Editing an antibody Fv against a DUF1036 protein

The target is a DUF1036 domain-containing protein from Rhodobacterales.

Target sequence (residues named without a prefix): MGAATFFAIATPGAAIASLSLCNQSYDVLNIAIAEPHGAEFVTSGWWRVAPNQCATLRPEALQARYYYIFAADVFGNEALPGSTPMCIATGKFEIEGQQDCLIRGYLDARFYEIDTQQQDNWTVFVAPRP

Starting Fv (heavy chain H: and light chain L:, each numbered sequentially): VH: QVQLKQSGAELMKPGASVKISCKATGYTVNDELMEWVKQRPGHGLEWIGEINLGNGKTNYNEKFKGKATLTADTSSNTAYMQLSSLTSEDSAVYYCARLVHRQRSPRHQSREYFWGQGTSVTVSS VL: DIQLTQSPASLSASVGETVTITCRASGNIRIFIAWYQQKQGKSPQLLVYNINILADGVPSRFSGSGSGTQYSLKINSLQPEDFGNYYCQHLGKKSSTFGGGTKLELK

Structure prediction before any mutation:
Amino acid sequence: MGAATFFAIATPGAAIASLSLCNQSYDVLNIAIAEPHGAEFVTSGWWRVAPNQCATLRPEALQARYYYIFAADVFGNEALPGSTPMCIATGKFEIEGQQDCLIRGYLDARFYEIDTQQQDNWTVFVAPRP
Amino acid sequence: QVQLKQSGAELMKPGASVKISCKATGYTVNDELMEWVKQRPGHGLEWIGEINLGNGKTNYNEKFKGKATLTADTSSNTAYMQLSSLTSEDSAVYYCARLVHRQRSPRHQSREYFWGQGTSVTVSS
Amino acid sequence: DIQLTQSPASLSASVGETVTITCRASGNIRIFIAWYQQKQGKSPQLLVYNINILADGVPSRFSGSGSGTQYSLKINSLQPEDFGNYYCQHLGKKSSTFGGGTKLELK
Repeated sequence: MGAATFFAIATPGAAIASLSLCNQSYDVLNIAIAEPHGAEFVTSGWWRVAPNQCATLRPEALQARYYYIFAADVFGNEALPGSTPMCIATGKFEIEGQQDCLIRGYLDARFYEIDTQQQDNWTVFVAPRP
Repeated sequence: QVQLKQSGAELMKPGASVKISCKATGYTVNDELMEWVKQRPGHGLEWIGEINLGNGKTNYNEKFKGKATLTADTSSNTAYMQLSSLTSEDSAVYYCARLVHRQRSPRHQSREYFWGQGTSVTVSS
Repeated sequence: DIQLTQSPASLSASVGETVTITCRASGNIRIFIAWYQQKQGKSPQLLVYNINILADGVPSRFSGSGSGTQYSLKINSLQPEDFGNYYCQHLGKKSSTFGGGTKLELK
């Protein structure tokens, strides 16, 4: 399963589940995620994923039903069709809350919603733009 | 287009069991969850539970554990709900429903909720 | 499990009025609330999800707001087709809960 190389290192009995993204486009993608944490959402970035590569965004068993992913190429063009606003920043970041992004010095971005539907893992595939 | 077609109305006697079907048609790549909702006349909506049509995993409203049993037939893309030990309180319209994520345009994700037409269950006294 | 208290249970209004329906949760539900309209004899129809995102085809006179445990649906300038029943819903990880409903009637 997705973390098989870690069985020799990992504690026995750990659930092997993950949120992964596989880049099937022709561009390098910058990835941010948003997930519930306590009473708020926390957004974090960036993962960079080259064409034909996959990245593990969450290595542990999925704890939430909904996850949110933002994906853009190096020119800032959106690679996933999102509708859920969250906060991001240009450099490496971890942001609490999704309110008042601009006032707090952040940017607004539309995140793609993933409904995991009681599954222990989920893989997002980003296809080439038509 | 996603469509949910439910089995027809049922007139039942107290103590019997009834099984309602909900057949899903149309293309849904990553959305496999089917929900069941009860609506008694003059009452609101009550969530009964859900089943994943791909793996059969269920979650129930505690209120309906022991009353409702959700199953699925993956080959026919059909969900079933069995109601046991029927009483007059089980007389209601029962809906299946399915949340679907769609890409309406290259830059627009939307959430849609498709509902079956409802199945009326009447338990005579 | 989360319980939703929806108010008012019944509301009379005239065409052109602005109305607000509220939904109070027994615990923090973050953004995971949706609003539905149900006309007599019809299945429910999604209006708003994730607090304030309008479903496709829903007029902009509908809007959602709230945070934490307190959420509202606002309908500006009521139209004749807006009368009917309204429900809030929390979409949790392993369960879902509906509010008790609000019947919106023409005064």

Every structure and every effect on binding below is a computational prediction, not a measurement.

The starting Fv is the template for H:Gln103Phe/H:Arg111His. In CDR-H3, H:Gln103 rests against Pro81 and H:Arg111 forms a salt bridge with Glu113. According to the structural model, the pair sharply decreases binding. The mutant cannot be placed reliably. Histidine, mostly uncharged, may be a poor partner for Glu113.

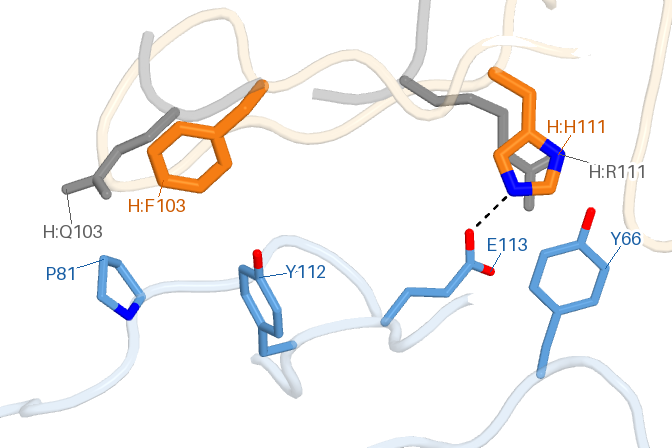
H:Gln103Phe/H:Arg111His near Pro81 and Glu113, with old side chains gray, new ones orange and target residues blue. Dashes in these pictures mark polar contacts in a single prediction; a bond that most other predictions lack is treated as absent in the text.

Next comes H:Asp31Phe/L:Phe32Tyr/L:Asn50Thr. H:Asp31 grazes Gln117, L:Phe32 lies against Pro36, Phe41, Tyr66 and Tyr68, and L:Asn50 hydrogen-bonds to Glu113. The combination is predicted to be very unfavorable, and no dependable complex emerges. An added hydroxyl may crowd the aromatic patch, or threonine may fall short of Glu113.

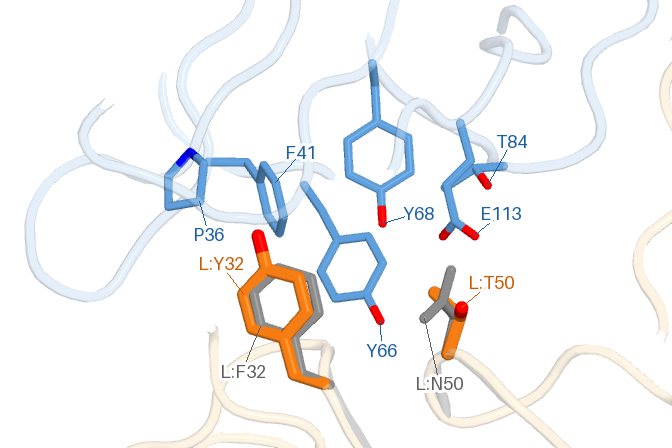
L:Phe32Tyr/L:Asn50Thr overlaid on the template's pose, near Phe41, Tyr66, Tyr68 and Glu113.

H:Gln103Glu/L:Phe32Thr changes the residues that meet Pro81 and the aromatic patch. The computed result is a steep regression from the template, with an uncertain pose. Threonine probably covers too little of that patch, though the new charge could also matter.

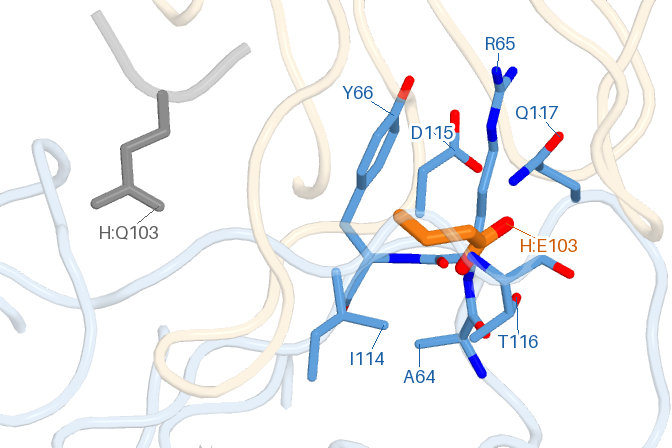
H:Gln103Glu overlaid on the template's pose, with Arg65, Tyr66 and Asp115.

In H:Leu33Val/H:Asn52Asp/H:Gln109Asp/L:Ile53Val, H:Leu33 starts against Gln117, while H:Gln109 hydrogen-bonds to Pro81, Ser83 and Glu113. H:Asn52 skims Gln117 and Gln119, and L:Ile53 skims Ser83 and Thr84. Should the binder carry these edits, its predicted affinity falls a long way. Its placement is unresolved, but aspartate beside Glu113 plausibly brings repulsion.

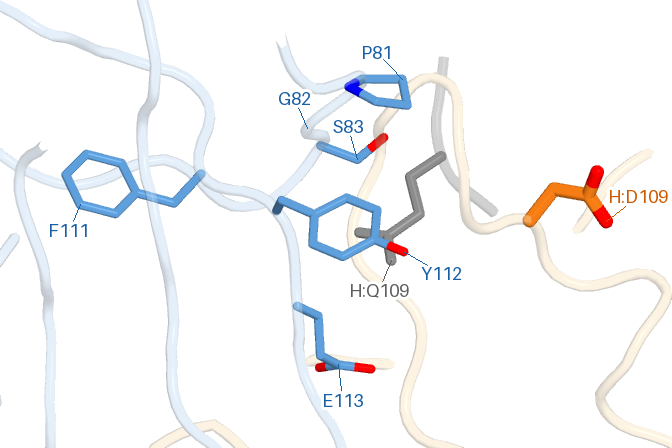
H:Gln109Asp overlaid on the template's pose, near Pro81, Ser83 and Glu113.

H:Asp31Leu/H:Glu50Tyr/H:Thr58Tyr/H:Gln109Met replaces the same glutamine, a hydrogen-bond partner of Gln118 (H:Glu50), and marginal neighbors of Gln117 (H:Asp31) and Gln118 (H:Thr58). Swapped into the template, the set severely impairs modelled binding and yields no trustworthy pose. Methionine lacks glutamine's hydrogen-bonding amide, which is one possible cause.

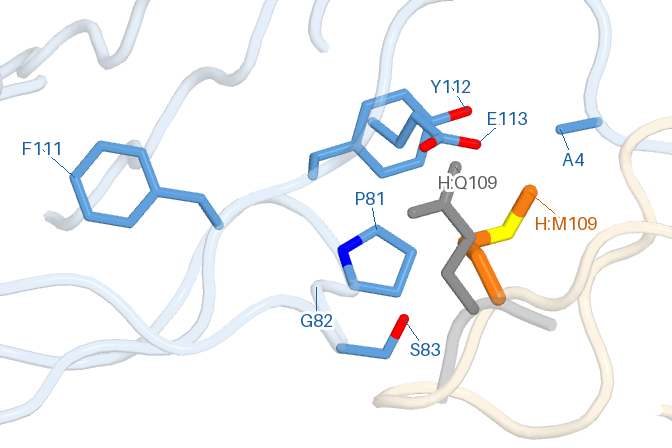
H:Gln109Met near Gly82, Ser83, Tyr112 and Glu113.

In H:Glu32Asn/H:Ser110Thr, the CDR-H1 glutamate has a backbone hydrogen bond to Gln117, and the CDR-H3 serine has no lasting contact. According to the structural model, the pair increases binding, so it enters the template. H:Asn32 keeps that bond and H:Thr110 stays clear of the target, leaving the gain unexplained by contacts.

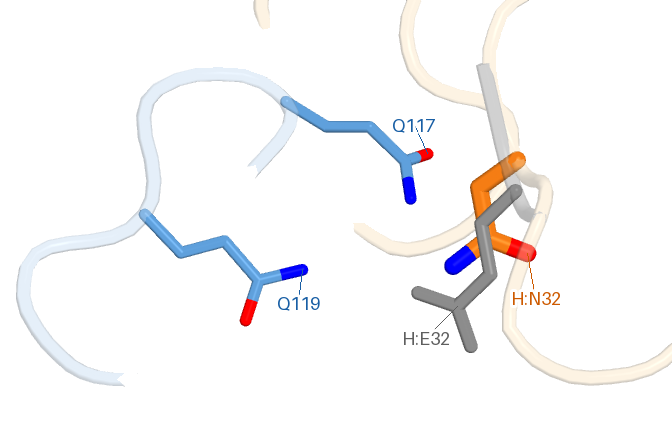
H:Glu32Asn beside Gln117 and Gln119.

The next mutant is H:Asn32Gln/H:Gln109Trp/H:Arg111Lys/L:Lys94Ser. These positions currently engage Gln117, the surface around Ser83 and Glu113, Glu113 itself, and Gln118, respectively. The set is computed to be highly unfavorable. H:Gln32 keeps the backbone bond and H:Lys111 the salt bridge. H:Trp109 still meets Tyr112 and Glu113 but loses the hydrogen bonds, L:Ser94 lets go of Gln118, and some CDR-H1 and CDR-L1 packing disappears. Bulk at H:109 seems a poor substitute for polar contacts.

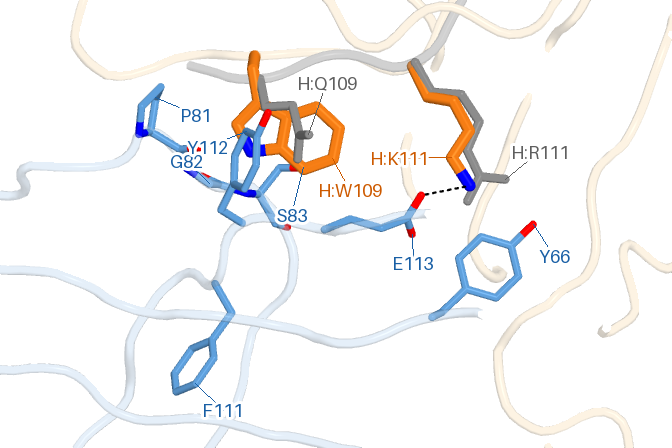
H:Gln109Trp/H:Arg111Lys near Ser83, Tyr112 and Glu113.

H:Arg111Met/L:Tyr49Phe/L:Asn50Ile/L:Lys94Arg alters two polar partners of Glu113, a framework tyrosine without stable contact, and the lysine against Gln118. The prediction is a major regression, with no settled binding mode. Nonpolar side chains at H:111 and L:50 would likely leave Glu113's charge poorly satisfied.

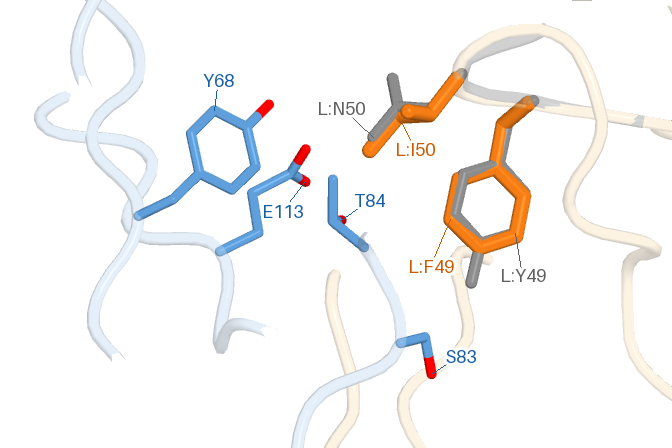
L:Asn50Ile/L:Tyr49Phe overlaid on the template's pose, near Tyr68, Thr84 and Glu113.

In H:Asp31Asn/H:Leu99Arg/H:His101Tyr/H:His108Lys, H:Asp31 brushes Gln117 and H:Leu99 makes no regular contact. H:His101 hydrogen-bonds to Glu113 and touches Asp115, while H:His108 lies at the fringe near Pro81. With these edits, expected affinity rises, and the mutant becomes the template. H:Arg99 forms a salt bridge with Asp115 and a hydrogen bond with Tyr66, despite the like charge of nearby Arg65, which now pairs with H:Glu50. H:Tyr101 keeps the Glu113 bond, H:Asn31 settles against Gln117, and H:Lys108 remains peripheral. Better charge matching is a likely reason, though no edit is tested alone.

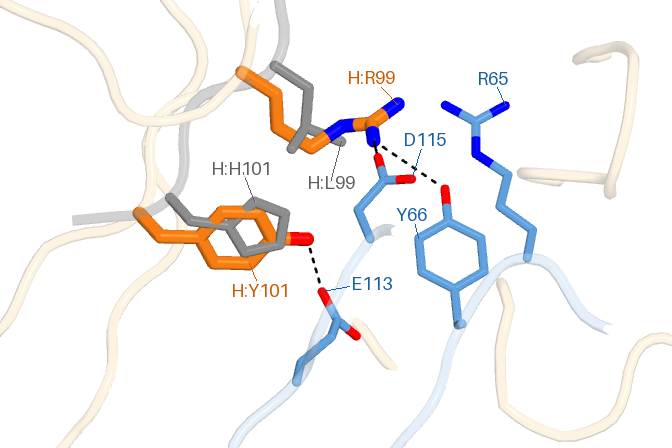
H:His101Tyr/H:Leu99Arg among Arg65, Tyr66, Glu113 and Asp115.

H:Leu33Asn/H:Arg99Ser changes the leucine against Gln117 and the arginine linked to Tyr66 and Asp115. Introduced into the template, it greatly impairs predicted binding and leaves the pose in doubt. Serine cannot form the salt bridge, and asparagine offers less nonpolar surface, so either could contribute.

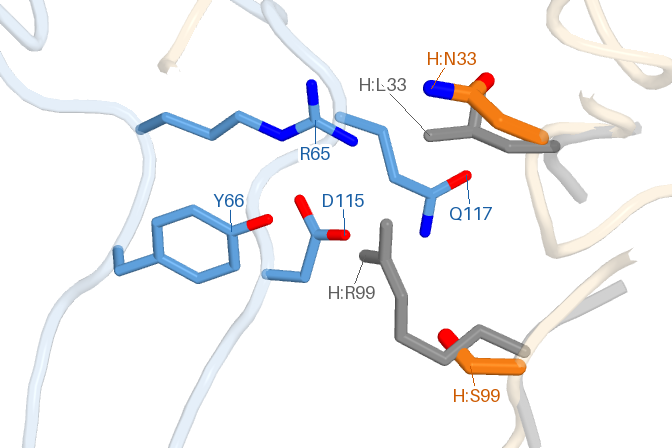
H:Arg99Ser/H:Leu33Asn overlaid on the template's pose, near Tyr66, Asp115 and Gln117.

Next is H:Asn31Asp/H:Glu50Ile/H:Lys108Phe/L:Arg30His. H:Asn31 touches Gln117, H:Glu50 pairs with Arg65, and H:Lys108 grazes Pro81. L:Arg30 covers Pro36, Ala39 and Phe41 and hydrogen-bonds to the Gly38 backbone. The structural model shows a large decrease in binding. L:His30 retains much of that contact and H:Phe108 stays marginal. However, H:Asp31 sits near the like-charged Asp115 and H:Ile50 forfeits the salt bridge, suggesting an electrostatic cost.

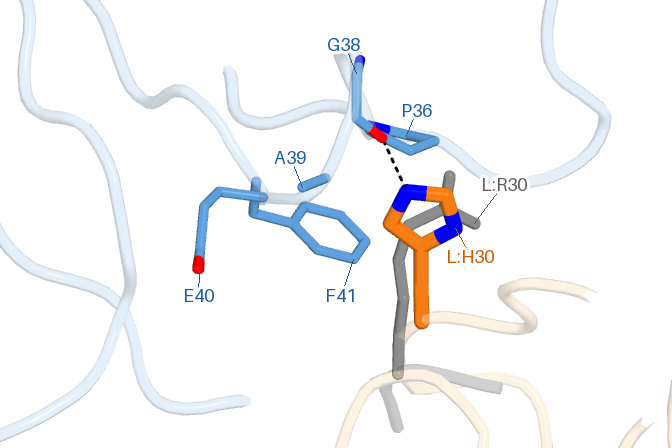
L:Arg30His beside Pro36, Gly38, Glu40 and Phe41.

H:Lys57Arg/L:Leu91Ile/L:Lys94Ser involves only light contacts in this template: both lysines with Gln118, and the leucine with Tyr66. The trio is predicted to be strongly unfavorable. No reliable complex results, and those faint contacts do not explain why.

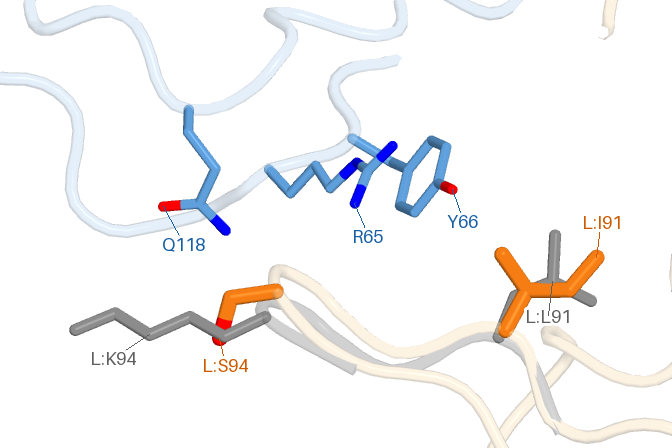
L:Leu91Ile/L:Lys94Ser overlaid on the template's pose, near Arg65, Tyr66 and Gln118.

In H:Lys57Tyr/H:Tyr101Lys/L:Gly92Asn, H:Tyr101 starts hydrogen-bonded to Glu113, while H:Lys57 skims Gln118 and L:Gly92 skims Arg65 and Tyr66. The computed outcome is a deep regression, without a credible pose. Lysine at H:101 complements Glu113 in charge but may miss the packing a ring provides.

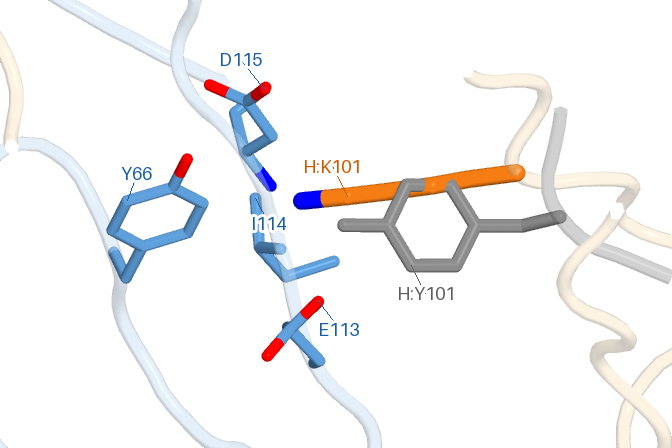
H:Tyr101Lys overlaid on the template's pose, near Tyr66, Glu113 and Asp115.

H:Leu33Phe/L:Asn28Gln/L:Ile31Val edits residues lying against Gln117, loosely beside Ala39, and against Phe41 and Tyr68, respectively. Should the binder carry them, its predicted affinity drops steeply. H:Phe33 adds contact with Arg65 and L:Gln28 rests on Ala39, but L:Val31 loses Tyr68 and L:Phe32 loses Pro36. Looser CDR-L1 packing may outweigh the additions.

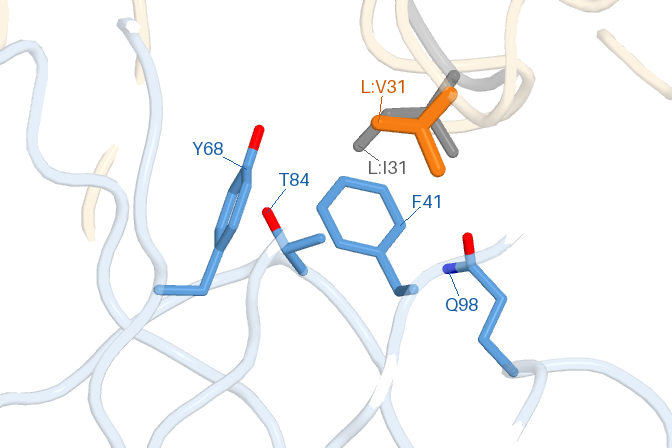
L:Ile31Val near Phe41 and Tyr68.

In H:Asn30His/H:Tyr101Gly/L:Leu91Ser, the tyrosine is bonded to Glu113, while H:Asn30 and L:Leu91 just reach Gln117 and Tyr66. Placed in the template, the edits badly impair modelled binding. H:His30 gains a backbone hydrogen bond to Gln117 and L:Ser91 remains marginal, but H:Gly101 loses steady contact altogether. The missing ring and its hydrogen bond are the likeliest cost.

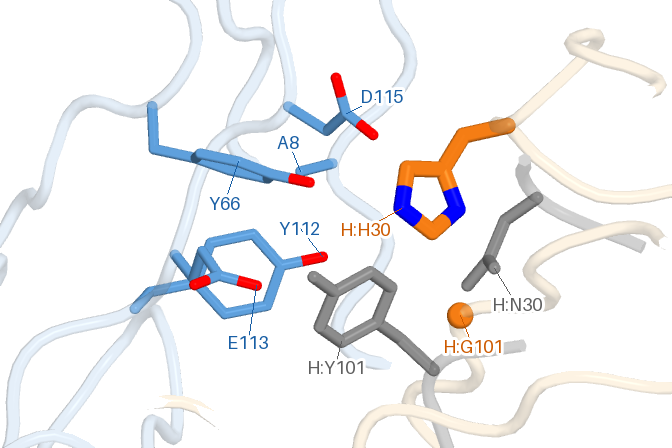
H:Tyr101Gly/H:Asn30His with Tyr66, Glu113 and Asp115.

L:Arg30Leu/L:Leu91Tyr/L:Lys94Tyr replaces the CDR-L1 arginine spanning Pro36 to Phe41 and the CDR-L3 residues grazing Tyr66 and Gln118. According to the structural model, it increases binding, and it becomes the template. L:Leu30 gives up the Gly38 hydrogen bond but covers Pro36, Ala39, Glu40 and Phe41. L:Tyr91 and H:Arg99 now press against Tyr66, and L:Tyr94 against Gln118. Fuller packing probably helps, though the edits cannot be credited separately.

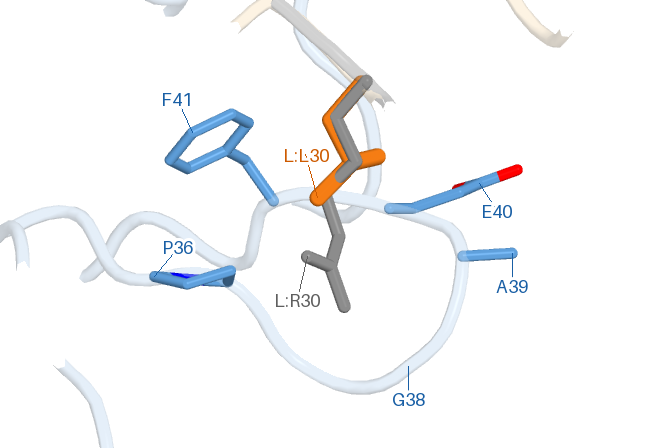
L:Arg30Leu beside Pro36, Ala39, Glu40 and Phe41.

This mutant is the best overall, with a confidently modelled interface and predicted binding far above the start. It carries H:Asp31Asn/H:Glu32Asn/H:Leu99Arg/H:His101Tyr/H:His108Lys/H:Ser110Thr and L:Arg30Leu/L:Leu91Tyr/L:Lys94Tyr.

Final sequence: VH: QVQLKQSGAELMKPGASVKISCKATGYTVNNNLMEWVKQRPGHGLEWIGEINLGNGKTNYNEKFKGKATLTADTSSNTAYMQLSSLTSEDSAVYYCARRVYRQRSPRKQTREYFWGQGTSVTVSS VL: DIQLTQSPASLSASVGETVTITCRASGNILIFIAWYQQKQGKSPQLLVYNINILADGVPSRFSGSGSGTQYSLKINSLQPEDFGNYYCQHYGKYSSTFGGGTKLELK

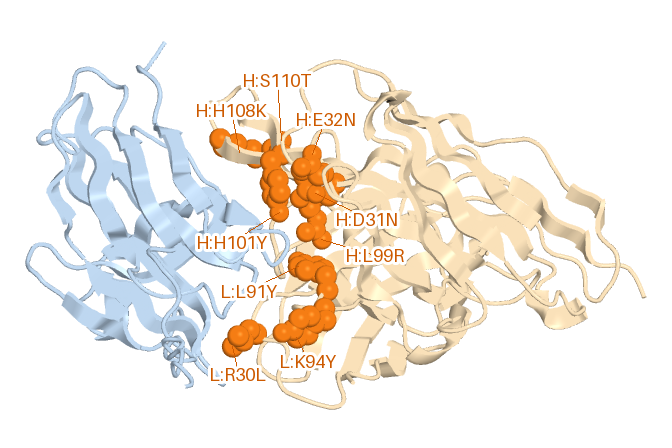
The whole final complex, with the target pale blue, the binder pale orange and side chains that differ from the start as orange spheres.

The predictions favor a binder that gives the target's charges polar partners and covers its aromatic patch, although these preferences all come from grouped edits. Glu113 is surrounded by H:Arg111, H:Tyr101, L:Asn50 and H:Gln109, which also hydrogen-bonds to Ser83. Asp115 takes a positive charge from H:Arg99 and a neutral amide from H:Asn31, while Arg65 takes the acid H:Glu50. Pro36, Phe41, Tyr66 and Tyr68 suit sizeable nonpolar or aromatic side chains: L:Leu30, L:Ile31, L:Phe32 and L:Tyr91. Gln117 is held by H:Leu33 and the H:Asn32 backbone, and Gln118 by the ring of L:Tyr94.

The predictions argue against acids near Glu113 or Asp115, nonpolar replacements for the salt-bridge partners, loss of the ring at H:101, and smaller side chains at L:31 or L:32. Even conservative edits deserve caution, since every mutant that alters H:Leu33, H:Gln109, H:Arg111 or L:Phe32 is predicted to bind far more weakly.